# Mutations in a minibinder against ATP synthase subunit delta

How does a small helical protein cover a greasy patch ringed by charges? This site on ATP synthase subunit delta from Lachnoclostridium phytofermentans sets phenylalanines and aliphatic side chains among glutamates, lysines, a histidine and an arginine. A binder must bury the nonpolar surface while leaving the polar groups with partners or water.

Target sequence: MAKLVSKTYGEALFDLALENQSLDIIEEEIKAVKMVFNENTELIKFLNHPKITKEEKVAFVENIFKGRVSDDVTGFLVIIIKKGRYDEISGIFDYFLAKVREHKNIGVAYVTSAVEISEQEKEQIKDKLLATTKYVQFEMNYKVDASILGGLIIRIGDRVVDSSLKSKLNTLSKNLFKIQLG

Starting binder, 65 residues: MLPELAEIRREIEEYGSTDPSLVERAFRLLDEGKITARELREIIVAHVHAVIDKMDRRSGRPPSQ

Predicted starting complex, target first:
């Protein structure tokens, strides 16, 4: 049910944003609200607290966000609270933001490397992704993870290209294990 | 007003503290029945606004255009 809730509410917000020709504004505001929830874990703690009434939860959200984001976003948050879906907020926002990226044909790439890569190398990776995929823009996310030992792992949606040394060694180990069992 | 609550409120509202331990103290006071849900809400709202204001200054984000 959590996945269905995220889809239902995320699509409703997306449709509202399109209808009101406010997609860019609402996208920016949802990113900001998501950051506020991430930086302030007490928000979810308050919303889940057994001594807090629904009316107090609505006032809480309004006092934080009203006047700082659009009335559409504030009202959307209030609806989520009234429906008791506050544990679903992160999933709803993620679904909405993914829908916006799909609408704009923006790819999301997660690049893991064993060592930090230069800005020139980052640009080269991005250029190659633009040249070899259908996407018109990429959101690039870089992470350093020395445990992969070397090489790169690039993930775009459900597709993974894993050229890490760790993966090559694990594959060899699994192949040797299969021979022993076999 | 409970003196501990007044201290917490002063740290946040007057001194701009974003120390998360202030919020943890406020939750404890609620759990102990020493403050109301409304009082806790007001503390957390003030704390979140202080955090947001500090984030804007750190990011160097220009004013909204």
């Amino acid at each position: 049910m959590a996945k269905l809730v995220s889809k239902t509410y995320g699509e409703a917000l997306f449709d509202l944003a399109l209808e009101n020709q406010s997609l860019d504004i609402i996208e920016e505001e949802i990113k900001a609200v998501k950051m506020v929830f991430n930086e302030n874990t007490e928000l979810i703690k308050f919303l889940n607290h057994p001594k807090i009434t629904k009316e107090e939860k609505v006032a809480f959200v309004e006092n934080i966000f009203k006047g700082r984001v659009s009335d559409d976003v504030t009202g959307f948050l209030v609806i989520i609270i009234k429906k008791g879906r506050y544990d679903e907020i992160s999933g709803i926002f993620d679904y909405f933001l993914a829908k916006v990226r799909e609408h704009k044909n923006i790819g999301v790439a997660y690049v893991t490397s064993a060592v930090e890569i230069s800005e020139q190398e980052k640009e080269q990776i991005k250029d190659k992704l633009l040249a070899t995929t259908k996407y018109v823009q990429f959101e690039m996310n870089y992470k350093v993870d020395a445990s992969i030992l070397g090489g790169l792992i690039i993930r775009i949606g459900d597709r993974v290209v894993d050229s890490s040394l760790k993966s090559k060694l694990n594959t060899l180990s699994k192949n040797l294990f299969k021979i022993q069992l076999g | 007003m409970l003196p501990e609550l007044a201290e917490i409120r002063r740290e946040i509202e007057e001194y701009g503290s974003t120390d998360p331990s202030l919020v943890e103290r406020a939750f404890r006071l609620l759990d102990e029945g020493k403050i109301t849900a409304r009082e806790l809400r007001e503390i957390i709202v003030a704390h979140v606004h202080a955090v947001i204001d500090k984030m804007d200054r750190r990011s160097g984000r220009p004013p909204s255009q």

All structures and binding outcomes here come from computed models of the complex, not from measurements. Each round mutates the working design, the best variant so far, beginning with the starting binder.

Round 1. Problem: Binder Ala37, in helix 3, only grazes target Phe46, Lys51, Ile52 and Glu56. Could Ala37 to Trp cost the binder some of its grip? Solution: Yes, the predicted grip loosens greatly, and alanine stays. No reliable bound arrangement emerges, probably because the indole is too large for the space.

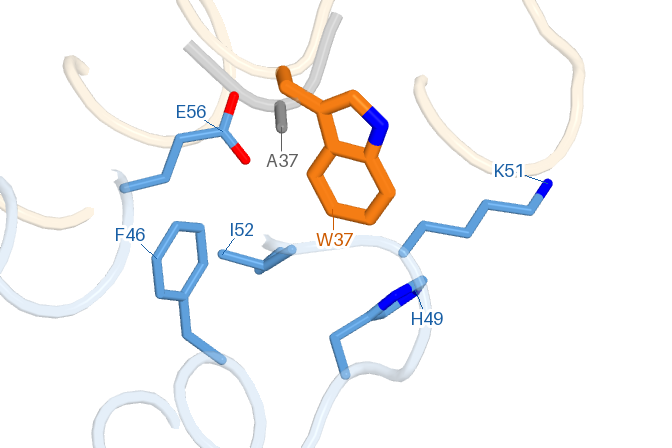
Ala37 to Trp, with the old side chain gray, the new one orange, and target Phe46, His49, Lys51, Ile52 and Glu56 blue. Only one of the repeated predictions is pictured each time, with dashes for its possible hydrogen bonds; a bond that most other predictions lack is treated as absent in the text.

Round 2. Problem: Binder Phe27, in helix 2, lies against target Lys45, Phe46 and His49. Weaker or stronger: the binder with Phe27 to Glu? Solution: Much weaker in the prediction, so the mutation is dropped. The complex is left uncertain; a carboxylate likely makes a poor substitute for a ring among aromatic neighbours.

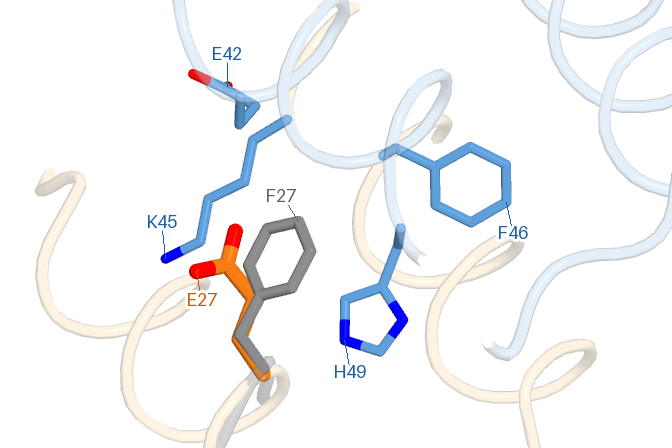
Phe27 to Glu, laid onto the earlier design's pose, with target Glu42, Lys45, Phe46 and His49.

Round 3. Problem: Binder Val45, in helix 3, nestles against target Phe60, Asn63 and Ile64. Would the Val45 to Ile variant hurt the binder's grip? Solution: Yes, it is expected to weaken binding sharply, and valine remains. The variant cannot be placed with confidence. Both residues are nonpolar and beta-branched, which suggests that even one extra carbon overfills this spot.

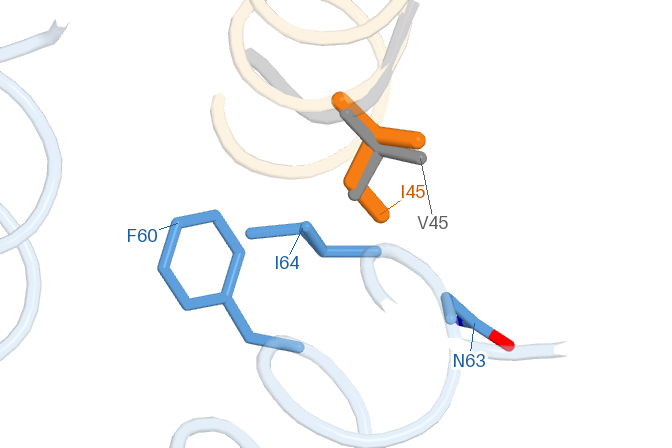
Val45 to Ile, with target Phe60, Asn63 and Ile64.

Round 4. Problem: The binder's Phe27 ring spans target Lys45, Phe46 and His49. If Phe27 to Thr were made, would binding suffer? Solution: Yes, predicted binding suffers badly, and Phe27 is kept. No dependable pose results. Threonine is probably too short and polar to cover the same surface.

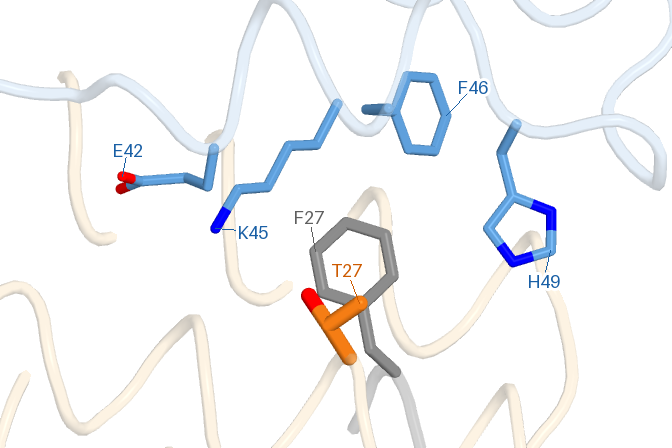
Phe27 to Thr, with target Glu42, Lys45, Phe46 and His49.

Round 5. Problem: Binder Val48, in helix 3, touches target Asn40, Leu43 and Ile64. Hypothetically, would Val48 to His make binding worse or better? Solution: Neither, as modelled, so the working design stands. Of those partners, histidine keeps only Ile64. Binder Leu30 loses its packing and backbone hydrogen bond with target Lys51, and binder His47 loses its hydrogen bond to target Glu42. A new one from binder Arg41 to target Asn63 may partly compensate.

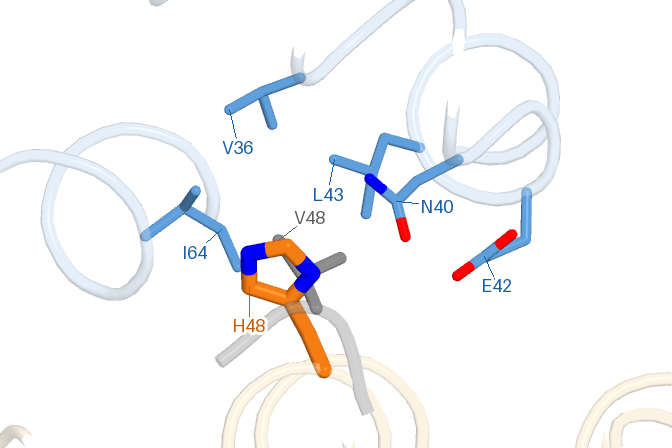
Val48 to His, with target Val36, Asn40, Glu42, Leu43 and Ile64.

Round 6. Problem: Binder Ala37 sits just within reach of target Phe46, Lys51, Ile52 and Glu56. Predict the outcome of Ala37 to His on complex formation. Solution: Complex formation is predicted to be strongly disfavoured, and alanine is retained. Like tryptophan, histidine yields no trustworthy pose, pointing to bulk as the likely trouble.

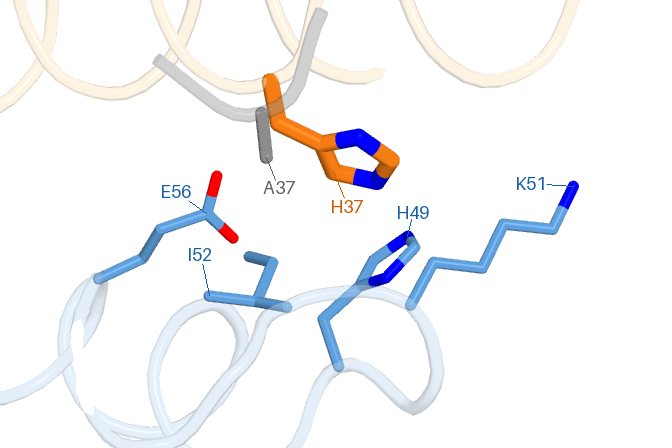
Ala37 to His, with target His49, Lys51, Ile52 and Glu56.

Round 7. Problem: Binder Val48 rests on target Asn40, Leu43 and Ile64. Could Val48 to Gln cost the binder some of its grip? Solution: Yes, the computed grip loosens, and valine stays. The binder's placement becomes uncertain. Since histidine is tolerated, polarity alone is an unlikely cause; a flexible amide may fit less well than a compact branch or ring.

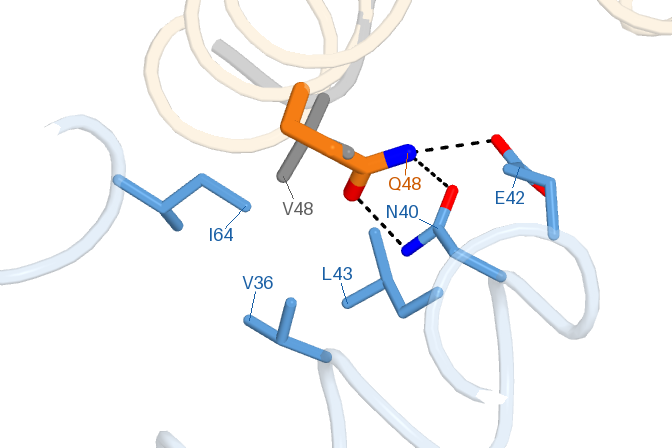
Val48 to Gln, with target Val36, Asn40, Glu42, Leu43 and Ile64.

Round 8. Problem: The binder's own His49, in helix 3, hydrogen-bonds to the backbone of target Asn63 and Ile64 and to target Arg68, while leaning on Ile64 and Arg68. Weaker or stronger: the binder with His49 to Val? Solution: Weaker, by prediction, so histidine remains. No convincing complex is found, plausibly because valine's side chain cannot form those hydrogen bonds.

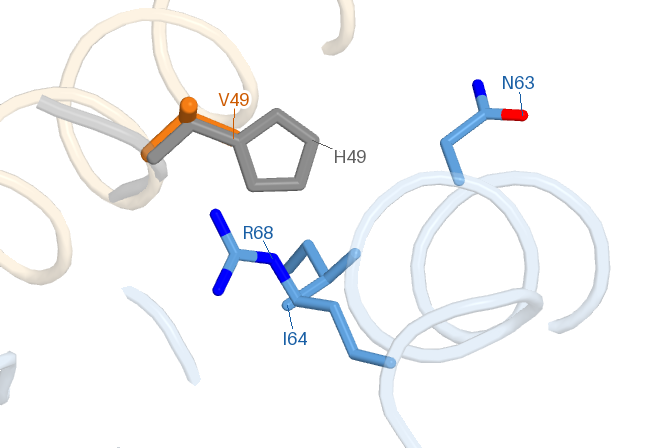
Binder His49 to Val, with target Asn63, Ile64 and Arg68.

Round 9. Problem: Binder Phe27 covers target Lys45, Phe46 and His49. Would the Phe27 to Trp variant hurt the binder's grip? Solution: Yes, it is predicted to weaken binding and is set aside. The pose is unreliable, although the penalty is smaller than with glutamate or threonine. An indole may preserve some aromatic packing while being harder to accommodate in this design.

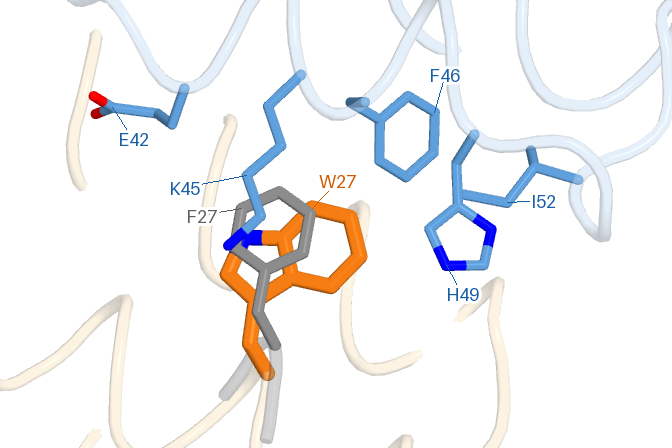
Phe27 to Trp, with target Glu42, Lys45, Phe46, His49 and Ile52.

Round 10. Problem: Binder Arg41, in helix 3, stretches across target Phe46, Ala59 and Phe60. If Arg41 to Val were made, would binding suffer? Solution: Yes, modelled binding suffers severely, and arginine is kept. The variant has no well-defined placement. Although nonpolar, valine probably lacks the reach for this patch, and it also gives up arginine's charge.

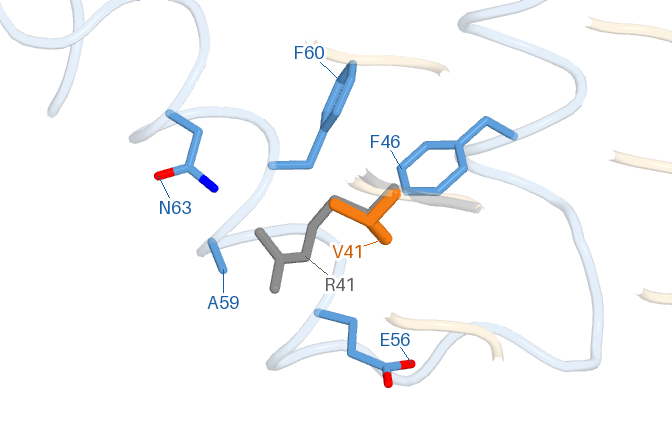
Arg41 to Val, with target Phe46, Glu56, Ala59, Phe60 and Asn63.

Round 11. Problem: Binder Leu30, in helix 2, contacts target loop residues His49 and Lys51, with a backbone hydrogen bond to the lysine. Hypothetically, would Leu30 to Phe make binding worse or better? Solution: Better, in the prediction, and Phe30 joins the working design. The hydrogen bond disappears, but the ring still touches both residues and also reaches target Ile52. Broader nonpolar coverage of the loop likely explains the gain.

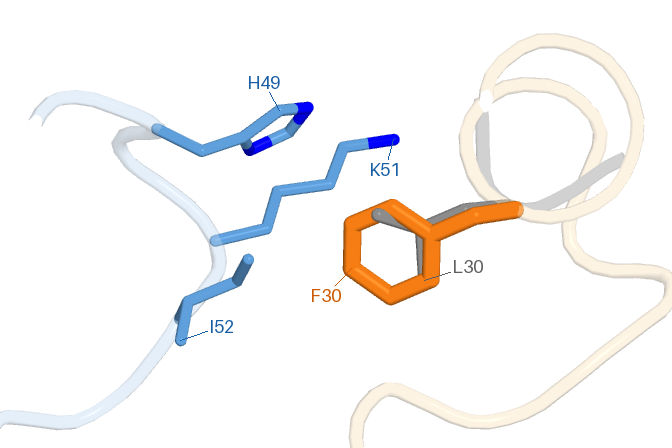
Leu30 to Phe, with target His49, Lys51 and Ile52.

Round 12. Problem: Binder Ile43, in helix 3, makes no lasting contact with the target. Predict the outcome of Ile43 to Thr on complex formation. Solution: Complex formation is predicted to be favoured, and Thr43 is carried forward alongside Phe30. Threonine has no consistent target partner either, and binder Ser64 stops touching target Arg68. The contacts do not explain the improvement; an indirect effect on how the binder's helices settle is possible.

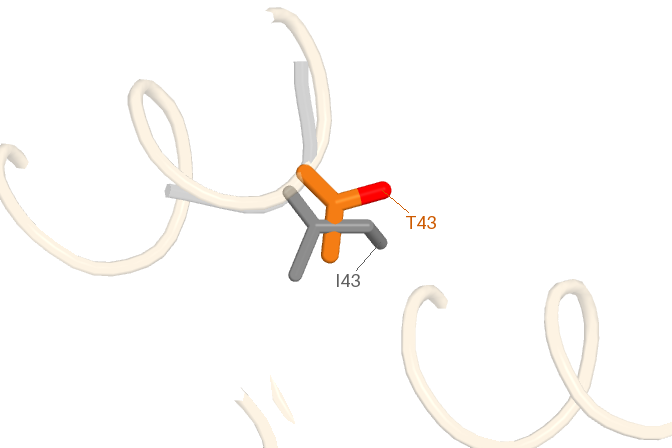
Ile43 to Thr, with no target residue near enough to be drawn.

Round 13. Problem: In the working design, binder Arg41 lies over target Phe46, Ala59 and Phe60 and now also forms a salt bridge with target Glu56. Could Arg41 to Phe cost the binder some of its grip? Solution: Yes, the predicted grip loosens greatly, so arginine stays. The ring keeps the packing and adds target Asn63, but cannot form the salt bridge. Binder Val45 also loses contact with target Ile64, and binder His49 loses its hydrogen bond to target Arg68. Taken with the valine result, this suggests that length, flexibility and charge serve this position together.

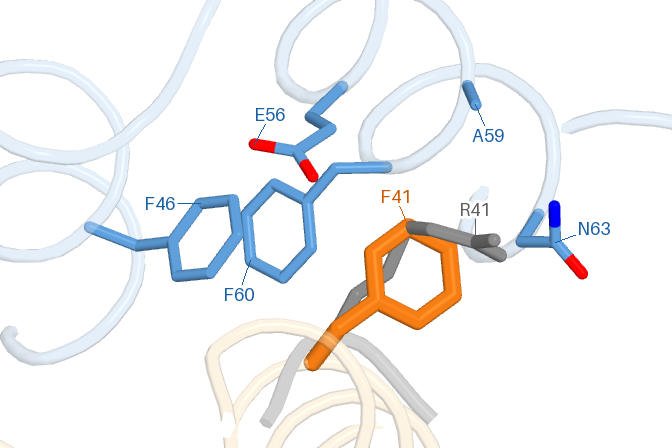
Arg41 to Phe, with target Phe46, Glu56, Ala59, Phe60 and Asn63.

Round 14. Problem: Binder Asp31, in helix 2, hydrogen-bonds to target His49. Weaker or stronger: the binder with Asp31 to Leu? Solution: Far weaker, as computed, and aspartate remains. Leucine touches the same histidine but offers it no hydrogen bond, and nonpolar contact apparently cannot replace that polar pairing.

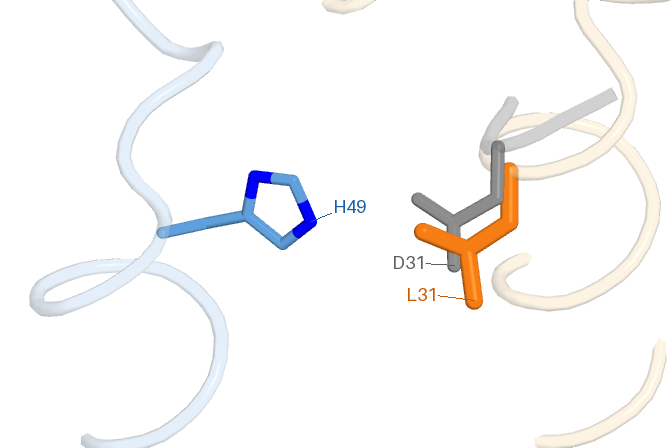
Asp31 to Leu, with target His49.

Round 15. Problem: With Phe30 and Thr43 in the binder, its Phe27 touches target Glu42, Lys45, Phe46 and His49. Would the Phe27 to Trp variant hurt this binder's grip? Solution: No, binding is expected to hold about steady, and the working design keeps phenylalanine. The indole hydrogen-bonds to Glu42 and rests against the other residues. Meanwhile, binder Phe30 loses contact with target Lys51, and binder Asp31 loses its hydrogen bond to target His49, so gains and losses may cancel. The contrast with round 9 suggests that tolerance for the larger ring depends on the rest of the binder.

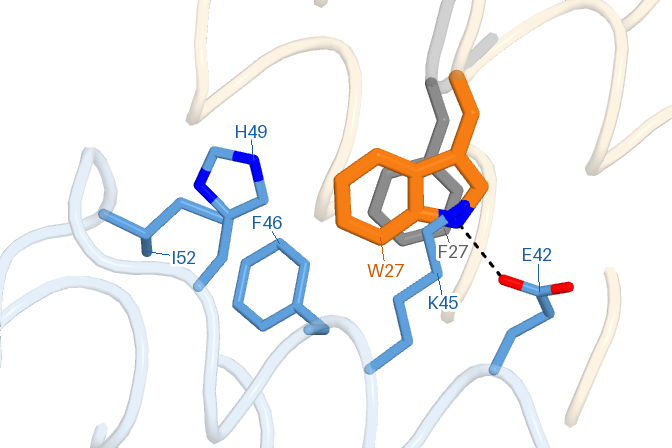
Phe27 to Trp, beside target Glu42, Lys45, Phe46, His49 and Ile52.

The best design overall carries Leu30 to Phe and Ile43 to Thr. Its predicted binding is far better than that of the starting binder, and its interface is modelled with confidence.

Final sequence: MLPELAEIRREIEEYGSTDPSLVERAFRLFDEGKITARELRETIVAHVHAVIDKMDRRSGRPPSQ

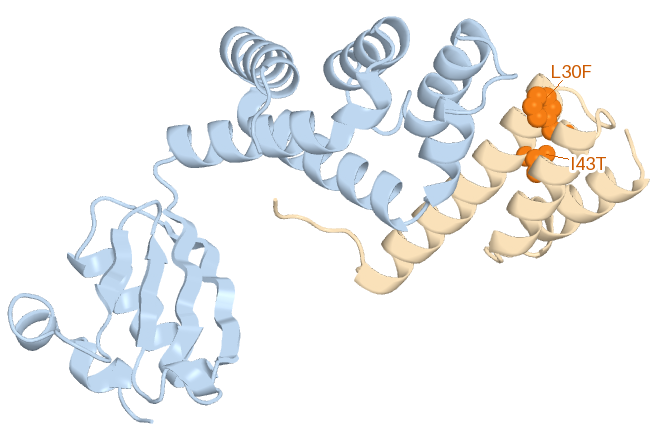
The whole final complex, with the target pale blue, the binder pale orange, and the side chains that differ from the start as orange spheres.

On binder helix 2, the predictions favour aromatic rings beside a polar anchor. Phe27 covers target Phe46 and its neighbours, Phe30 extends along the target loop to Ile52, and Asp31 hydrogen-bonds to target His49. Small polar or acidic replacements at position 27 fare poorly, and tryptophan is at best neutral.

On binder helix 3, the predictions favour a close match of size and chemistry: a small alanine at 37, a long, positively charged arginine at 41, valine at 45 and a hydrogen-bonding histidine at 49. Position 48 accepts valine or histidine more readily than glutamine, while threonine outperforms isoleucine at 43, away from direct contact. The models argue against adding bulk at 37 or 45, and against trading the binder's Asp31, Arg41 or His49 for nonpolar side chains, however greasy the nearby target surface looks.